# Fitting a nanobody to UbiX

This site poses a problem of mixed chemistry. Its helices present hydrophobic side chains right beside charged ones, and a loop rich in acidic residues lies nearby. A binder has to cover the greasy surface while leaving each charge either a partner or access to water.

The target is the flavin prenyltransferase UbiX from Alphaproteobacteria, and the binder is a 115-residue nanobody. All structures and binding outcomes here are computed predictions, with no measurements behind them.

Target sequence: MTKTRVVLGVSGASGAVLSLAVARHLTSADIEIDLVVSPAARLTLAQECGPDALKELRQSASRHHAPADIGASIASGSVPVSGMIVAPCSMRSLGAIAHGLDDNLLTRAAGVQLKERRPLVLLTREAPLTLAHLRNMTAAAEMGAIILPPVPAFYLNPVNITEIADQIAARAVDCLKVCEPAAKQWHPGNEADPVDRSESKLHIP

Starting nanobody: QLQLVESGGGLVQAGGSMRLSCAASRNVFFFDMGWHRQAPGKQRELVAKIYFVFTYYADSVKGRFTISRDNTKNTVYLQMNSLKVEDTAVYYCAANDSVRRLTYWGQGTQVTVSS

The two are predicted to dock like this:
Amino acid sequence: MTKTRVVLGVSGASGAVLSLAVARHLTSADIEIDLVVSPAARLTLAQECGPDALKELRQSASRHHAPADIGASIASGSVPVSGMIVAPCSMRSLGAIAHGLDDNLLTRAAGVQLKERRPLVLLTREAPLTLAHLRNMTAAAEMGAIILPPVPAFYLNPVNITEIADQIAARAVDCLKVCEPAAKQWHPGNEADPVDRSESKLHIP
Amino acid sequence: QLQLVESGGGLVQAGGSMRLSCAASRNVFFFDMGWHRQAPGKQRELVAKIYFVFTYYADSVKGRFTISRDNTKNTVYLQMNSLKVEDTAVYYCAANDSVRRLTYWGQGTQVTVSS
């Protein structure tokens, strides 16, 4: 039996920690990762997440592909991946995906998900947004992409950056629909969190 | 599945320094790694934690303690400087897998600070 296989694209928007959090969630769910890291994302990973971040991200992946390698397996719809997350998704990558440019492996692999009608989740990180950015998000959404800006879910009462990044990553992986939902849910009153497998849903801050 | 072994504890005079080590049985880069302590008759409290490059310190140790890791050795450290008698406790290494909602604990190492 082959394991579930997904593509993780990492582009150069701020929020490189999101790529690490997504990789953590995918590997914890026993999902194989095909990794593509843009040249700009190599810089943001080092700057925002430290000198070991890219190495550790690559080690967590089953396969990693150069962004220039348009002949890689994930450039073909015949390769049975279950979907793709772009975390973070730069406005440049969004624009290329929205208009089908296929100008590198990351944007090509994203286009493959769309043409094969597989989930494509774009963690579009930019604020404030221009009208062109909004139009590109609209175009990508019309093609079936899930536009998931990496905004905090403040109602979950996060106490640090780590919890915020993990909740956004969990939501992104949930949108692929390849495993049991992991994102925290709002529970009014005394209802239990259905994904809590340990003692308390509160962890040491 | 994940084993944590603390070392480096012992007796030290106030004002002194000590480094605790936590050796993990496998790569823990993606875990939320931390040090907790429990003094006699008190509840276990978080001392420091590290998640990728983000660190947290309890107010009582900020500026004196430093958490770090060596990913090639699967080891997390707690450097403790300017030790005070109130730092006396059993120190525990913890690895939190927030996705699975599981926390793995080491056996603890005693730190005793004498005046």

Numbering runs sequentially along each chain and follows no antibody scheme. Every edit is made in the binding loops (CDR1, CDR2 and CDR3) of the baseline, meaning the best nanobody so far.

## Variant 1

The edits are F to R at position 29 in CDR1 and F to V at position 52 in CDR2. Binder F29 rests against target L20 and E56, and binder F52 against target V17 and L20. Is this pair neutral for predicted binding?

Result: No, it is highly detrimental, and the baseline stays. The variant has no reliable modelled position on the target. Removing aromatic cover around target L20 is a plausible cause, though neither edit can be singled out.

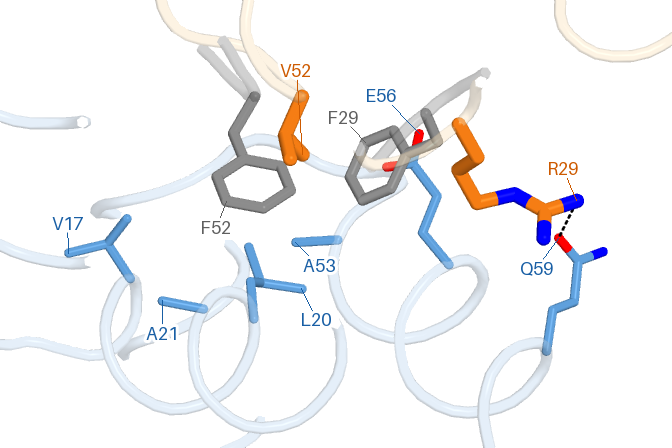
F to R at position 29 and F to V at position 52, with old side chains gray, new ones orange, and target residues including V17, L20 and E56 blue. Only one of the repeated predictions is pictured each time, with dashes for its possible hydrogen bonds; the text follows the consensus of the predictions, so the two can differ.

## Variant 2

This variant combines F to K at position 29, F to Y at position 30 and, in CDR3, N to T at position 96. Binder F29 and F30 both touch target L20 and E56, with F30 also reaching target R24 and S60. Binder N96 grazes target R24. Do the edits leave predicted binding unchanged?

Result: No, it falls steeply, and they are dropped. No dependable complex emerges. As in variant 1, a charge replaces the ring at position 29, which makes that edit a suspect.

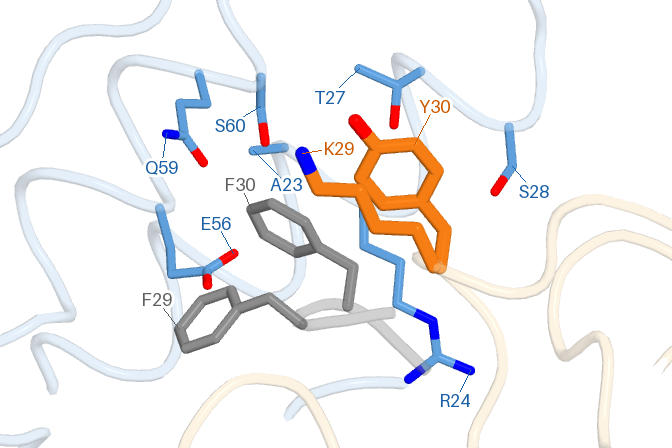
F to Y at position 30 and F to K at position 29, near target R24, E56 and S60.

## Variant 3

The edit is N to V at position 27, where the CDR1 asparagine hydrogen bonds to target E56. Does predicted binding go down?

Result: Yes, it goes down, so binder N27 stays. The new binding geometry is uncertain, but valine's side chain cannot donate a hydrogen bond to glutamate, which probably explains the loss.

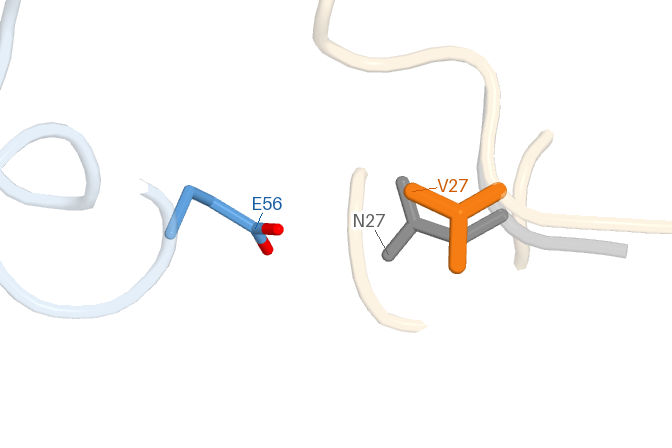
N to V at position 27, beside target E56.

## Variant 4

Here D to E at position 32 in CDR1 accompanies V to G at position 53 in CDR2. Binder D32 only brushes target R24 and T162, while binder V53 sits against target C49. Is the target expected to be held less tightly?

Result: No, about as tightly, and the baseline stands. The longer E32 hydrogen bonds to target T162, while G53 keeps only faint contact. Target R24 gains a salt bridge with binder D97 but loses its hydrogen bond to binder S98. Gains and losses may cancel.

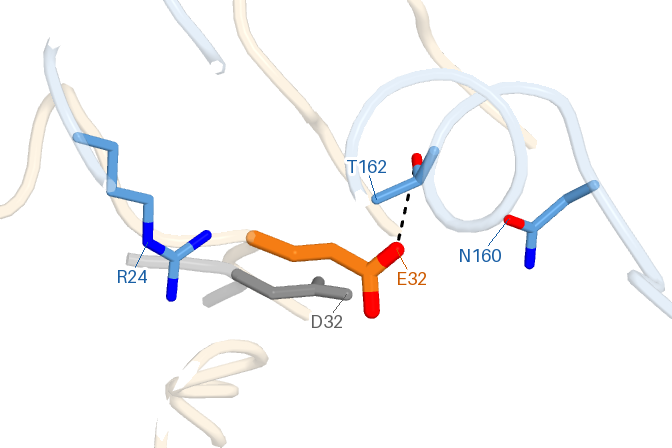
D to E at position 32, with target R24, N160 and T162.

## Variant 5

The edits are F to Y at position 30 and V to G at position 53. Binder F30 lies against target L20, R24, E56 and S60, and binder V53 against target C49. Is the change neutral in the prediction?

Result: Yes, roughly neutral, and neither edit is kept. Binder Y30 hydrogen bonds to target S60 and trades contact with target E56 for A23, while G53 hardly reaches the target. The site seems to tolerate an added hydroxyl on this ring.

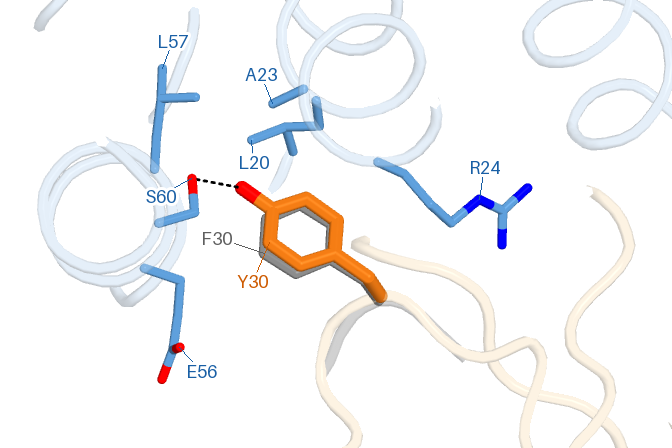
F to Y at position 30, among target L20, A23, R24, E56 and S60.

## Variant 6

The edit is Y to D at position 51 in CDR2. The tyrosine hydrogen bonds to target R24 and D166 and leans on target R24 and T162. Does predicted binding stay the same?

Result: No, it goes up, and this variant becomes the baseline. Binder D51 hydrogen bonds to target T162, and the nanobody shifts so that its F52 also meets target A21, R24 and T162. Some contacts go, including the hydrogen bond from binder S98 to target R24. A small acidic residue probably makes room for the neighbouring ring and suits the arginine's charge.

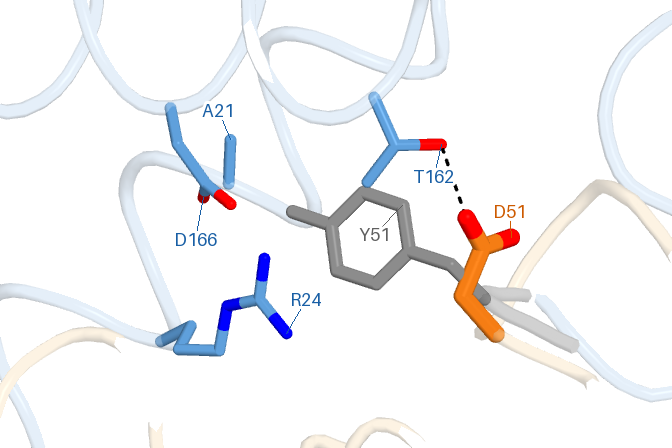
Y to D at position 51, with target A21, R24, T162 and D166.

## Variant 7

The edits are D to T at position 51, F to Y at position 52 and, in CDR3, R to Y at position 100. Binder D51 bonds to target T162, binder F52 covers the patch around target V17 and L20, and binder R100 hydrogen bonds to the backbone of target S28. Does modelled binding decline?

Result: Yes, sharply, and the edits are discarded. The nanobody cannot be placed with confidence, so no contacts explain the drop. A lost charge or a hydroxyl forced into a greasy patch could contribute.

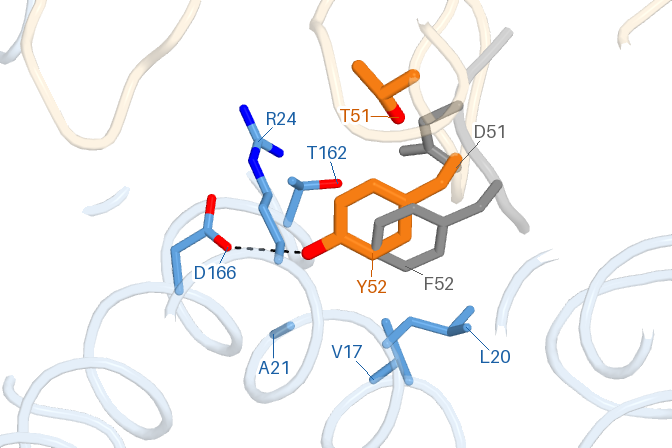
F to Y at position 52 and D to T at position 51, near target V17, L20, R24 and T162.

## Variant 8

The edit is F to M at position 29, replacing the ring that meets target L20 and E56. Is a looser hold on the target predicted?

Result: Yes, far looser, so binder F29 stays. The model settles on no trustworthy arrangement. Methionine is hydrophobic too, which suggests that this spot needs the flat, rigid shape of phenylalanine.

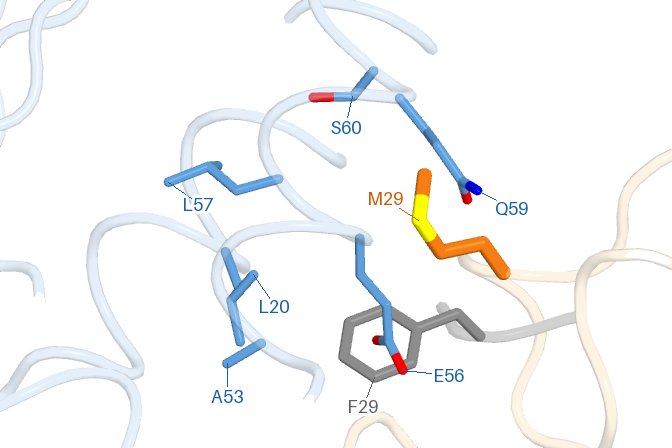
F to M at position 29, with target L20, A53, E56 and L57.

## Variant 9

The edit is S to G at position 98 in CDR3. In this baseline, the serine only skims target R24 and D166. Is removing its side chain neutral for computed binding?

Result: Yes, essentially neutral, and the baseline holds. Binder G98 still grazes target R24, and contacts elsewhere rearrange a little. The serine apparently contributes little here.

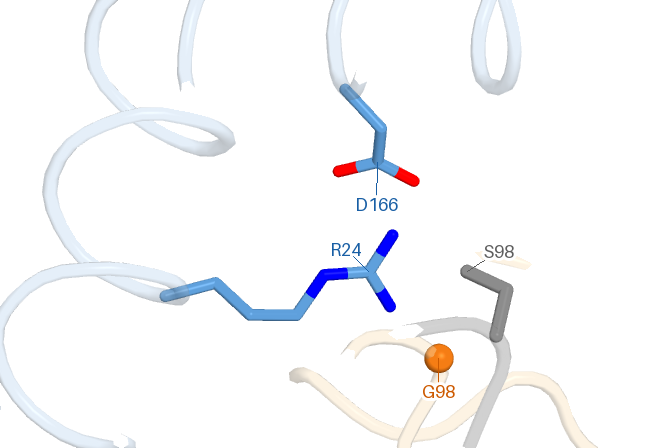
S to G at position 98, beside target R24 and D166.

## Variant 10

The edit is S to A at position 98, removing just the hydroxyl of the serine near target R24 and D166. Does it leave predicted binding unchanged?

Result: Yes, about unchanged, and it is not adopted. Alanine makes no lasting contact with the target, and there is probably little to lose.

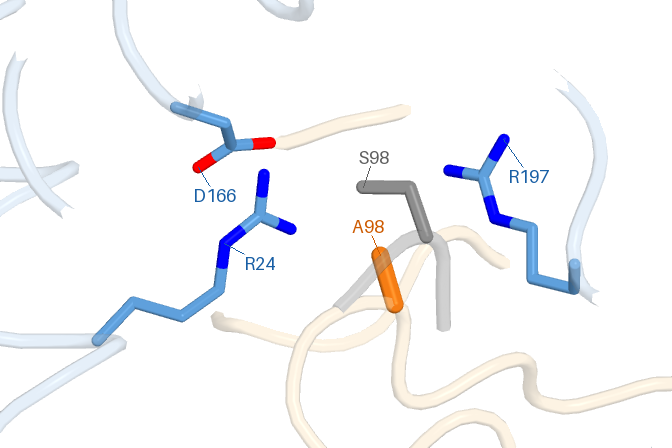
S to A at position 98, with target R24, D166 and R197.

## Variant 11

The edit is F to S at position 54, where the CDR2 ring rests on target I161. Does predicted binding fall?

Result: No, it stays about level, and the baseline keeps F54. Serine makes only glancing contact with target T162, so the ring's packing appears dispensable in this baseline.

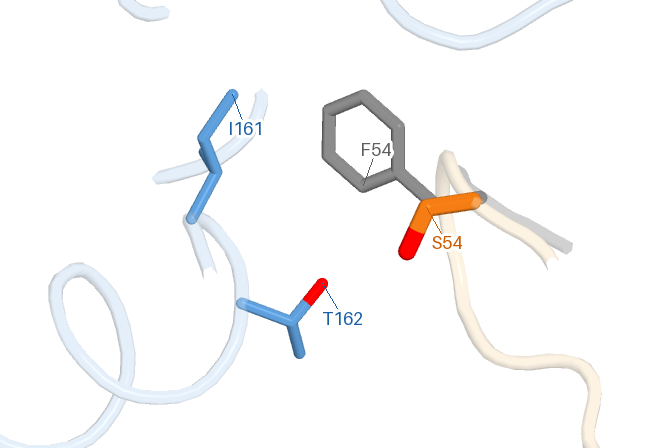
F to S at position 54, beside target I161 and T162.

## Variant 12

This variant pairs D to E at position 32 with S to T at position 98. Binder D32 now forms a salt bridge with target R24, while binder S98 lightly touches target R24 and D166. Is the target expected to be bound less tightly?

Result: No, more tightly, and both edits enter the baseline. Binder T98 hydrogen bonds to target R24 and D166. Binder E32 largely releases the arginine, and binder D51 takes over the salt bridge, though it sits near the like charge of target D166. Threonine's branching may hold its hydroxyl in place, but neither edit is tested alone.

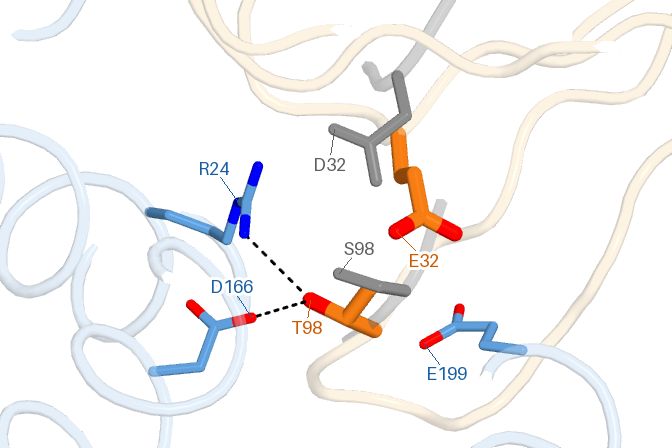
S to T at position 98 and D to E at position 32, with target R24, D166 and E199.

## Variant 13

The edits are T to G at position 98 and V to T at position 99. Binder T98 links target R24 and D166, and binder V99 nestles against target R24, H25 and S28. Is the predicted effect neutral?

Result: No, it is detrimental, and the baseline remains. The nanobody shifts, its G98 lacks the hydrogen bonds, and its T99 keeps packing with target H25 and S28 only. Glycine is harmless in variant 9, but here it removes a well-engaged side chain. That may be the cost, although position 99 could share the blame.

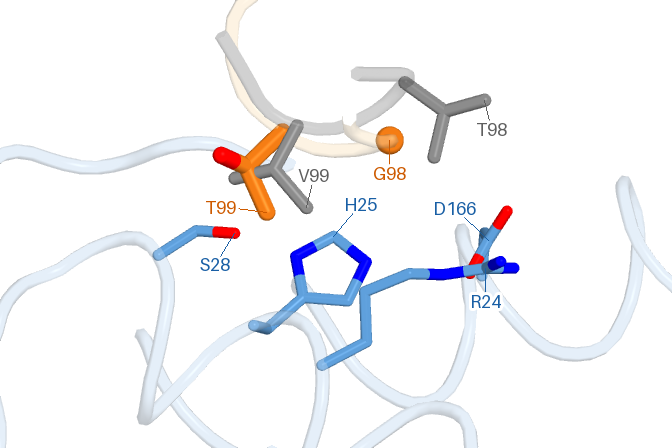
V to T at position 99 and T to G at position 98, with target R24, H25, S28 and D166.

## Variant 14

CDR3 receives N to R at position 96, D to N at position 97 and R to K at position 100. Binder N96 has no steady target partner, binder D97 grazes target S28, and binder R100 hydrogen bonds to that serine's backbone. Does modelled binding stay where it is?

Result: No, it rises, and all three edits join the baseline. Binder R96 forms a salt bridge with target D196, and binder R101 gains contact with target P194 and D196. The new N97 and K100 only brush target S28. A more positive CDR3 probably suits the acidic loop, though the credit cannot be divided among the edits.

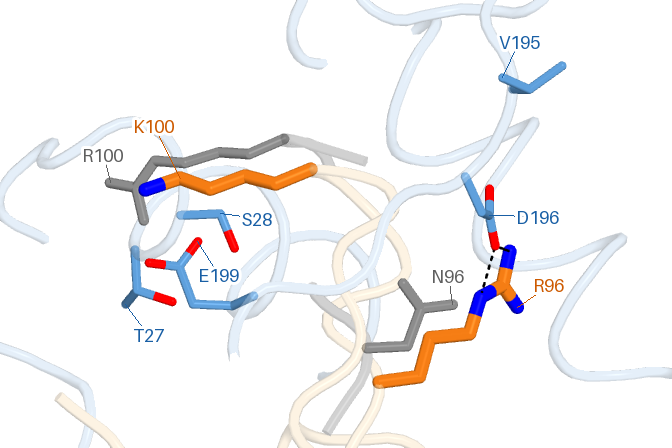
R to K at position 100 and N to R at position 96, near target S28, D196 and E199.

## Variant 15

The edits are D to H at position 51 and F to M at position 54. Binder D51 pairs with target R24 and bonds to target T162, while binder F54 now covers target V17, I161 and T162. Does predicted binding weaken?

Result: Yes, greatly, and the baseline is retained. Binder H51 hydrogen bonds to target R24 and T162 but makes no salt bridge, and binder M54 packs against target I161 alone. The lost charge pair is a likely cause, but the ring, better engaged than in variant 11, may matter too.

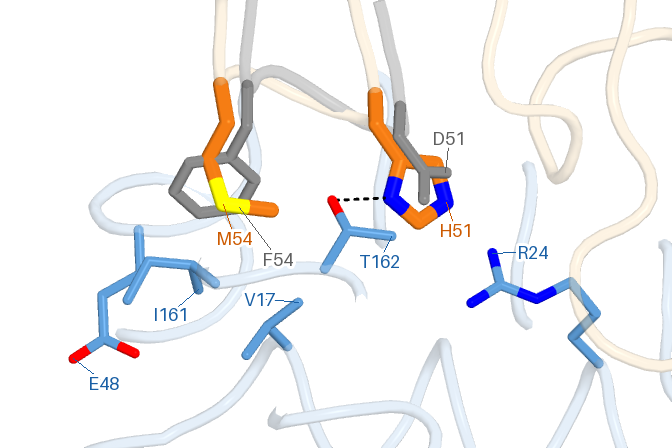
F to M at position 54 and D to H at position 51, near target V17, R24, I161 and T162.

## The final design

Variant 14 is the best overall, with predicted binding far better than the start. It carries E32, D51, R96, N97, T98 and K100, gathered from variants 6, 12 and 14.

Final nanobody: QLQLVESGGGLVQAGGSMRLSCAASRNVFFFEMGWHRQAPGKQRELVAKIDFVFTYYADSVKGRFTISRDNTKNTVYLQMNSLKVEDTAVYYCAARNTVKRLTYWGQGTQVTVSS

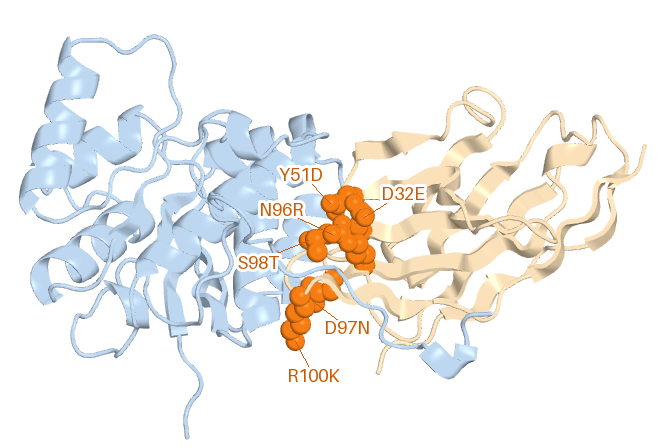
The whole final complex, with the target pale blue, the binder pale orange, and side chains that differ from the start as orange spheres.

## What this target wants

Around target L20, the predictions favor aromatic rings at binder positions 29, 30 and 52, with the clearest evidence for F29. Beside them, they favor a hydrogen bond donor at position 27, facing target E56.

Around target R24, they favor a small acid at binder position 51 and threonine at 98, supported by valine at 99. Toward the acidic loop, they favor a positive CDR3, with R96 meeting target D196. In the final model, unedited binder residues 101 to 105 also line that loop.

Binder positions 53 and 54 appear more forgiving, at least in earlier baselines. The predictions argue against a charged or flexible side chain at 29, a nonpolar one at 27, and combinations that remove the charge of D51 or the hydrogen bonds of T98.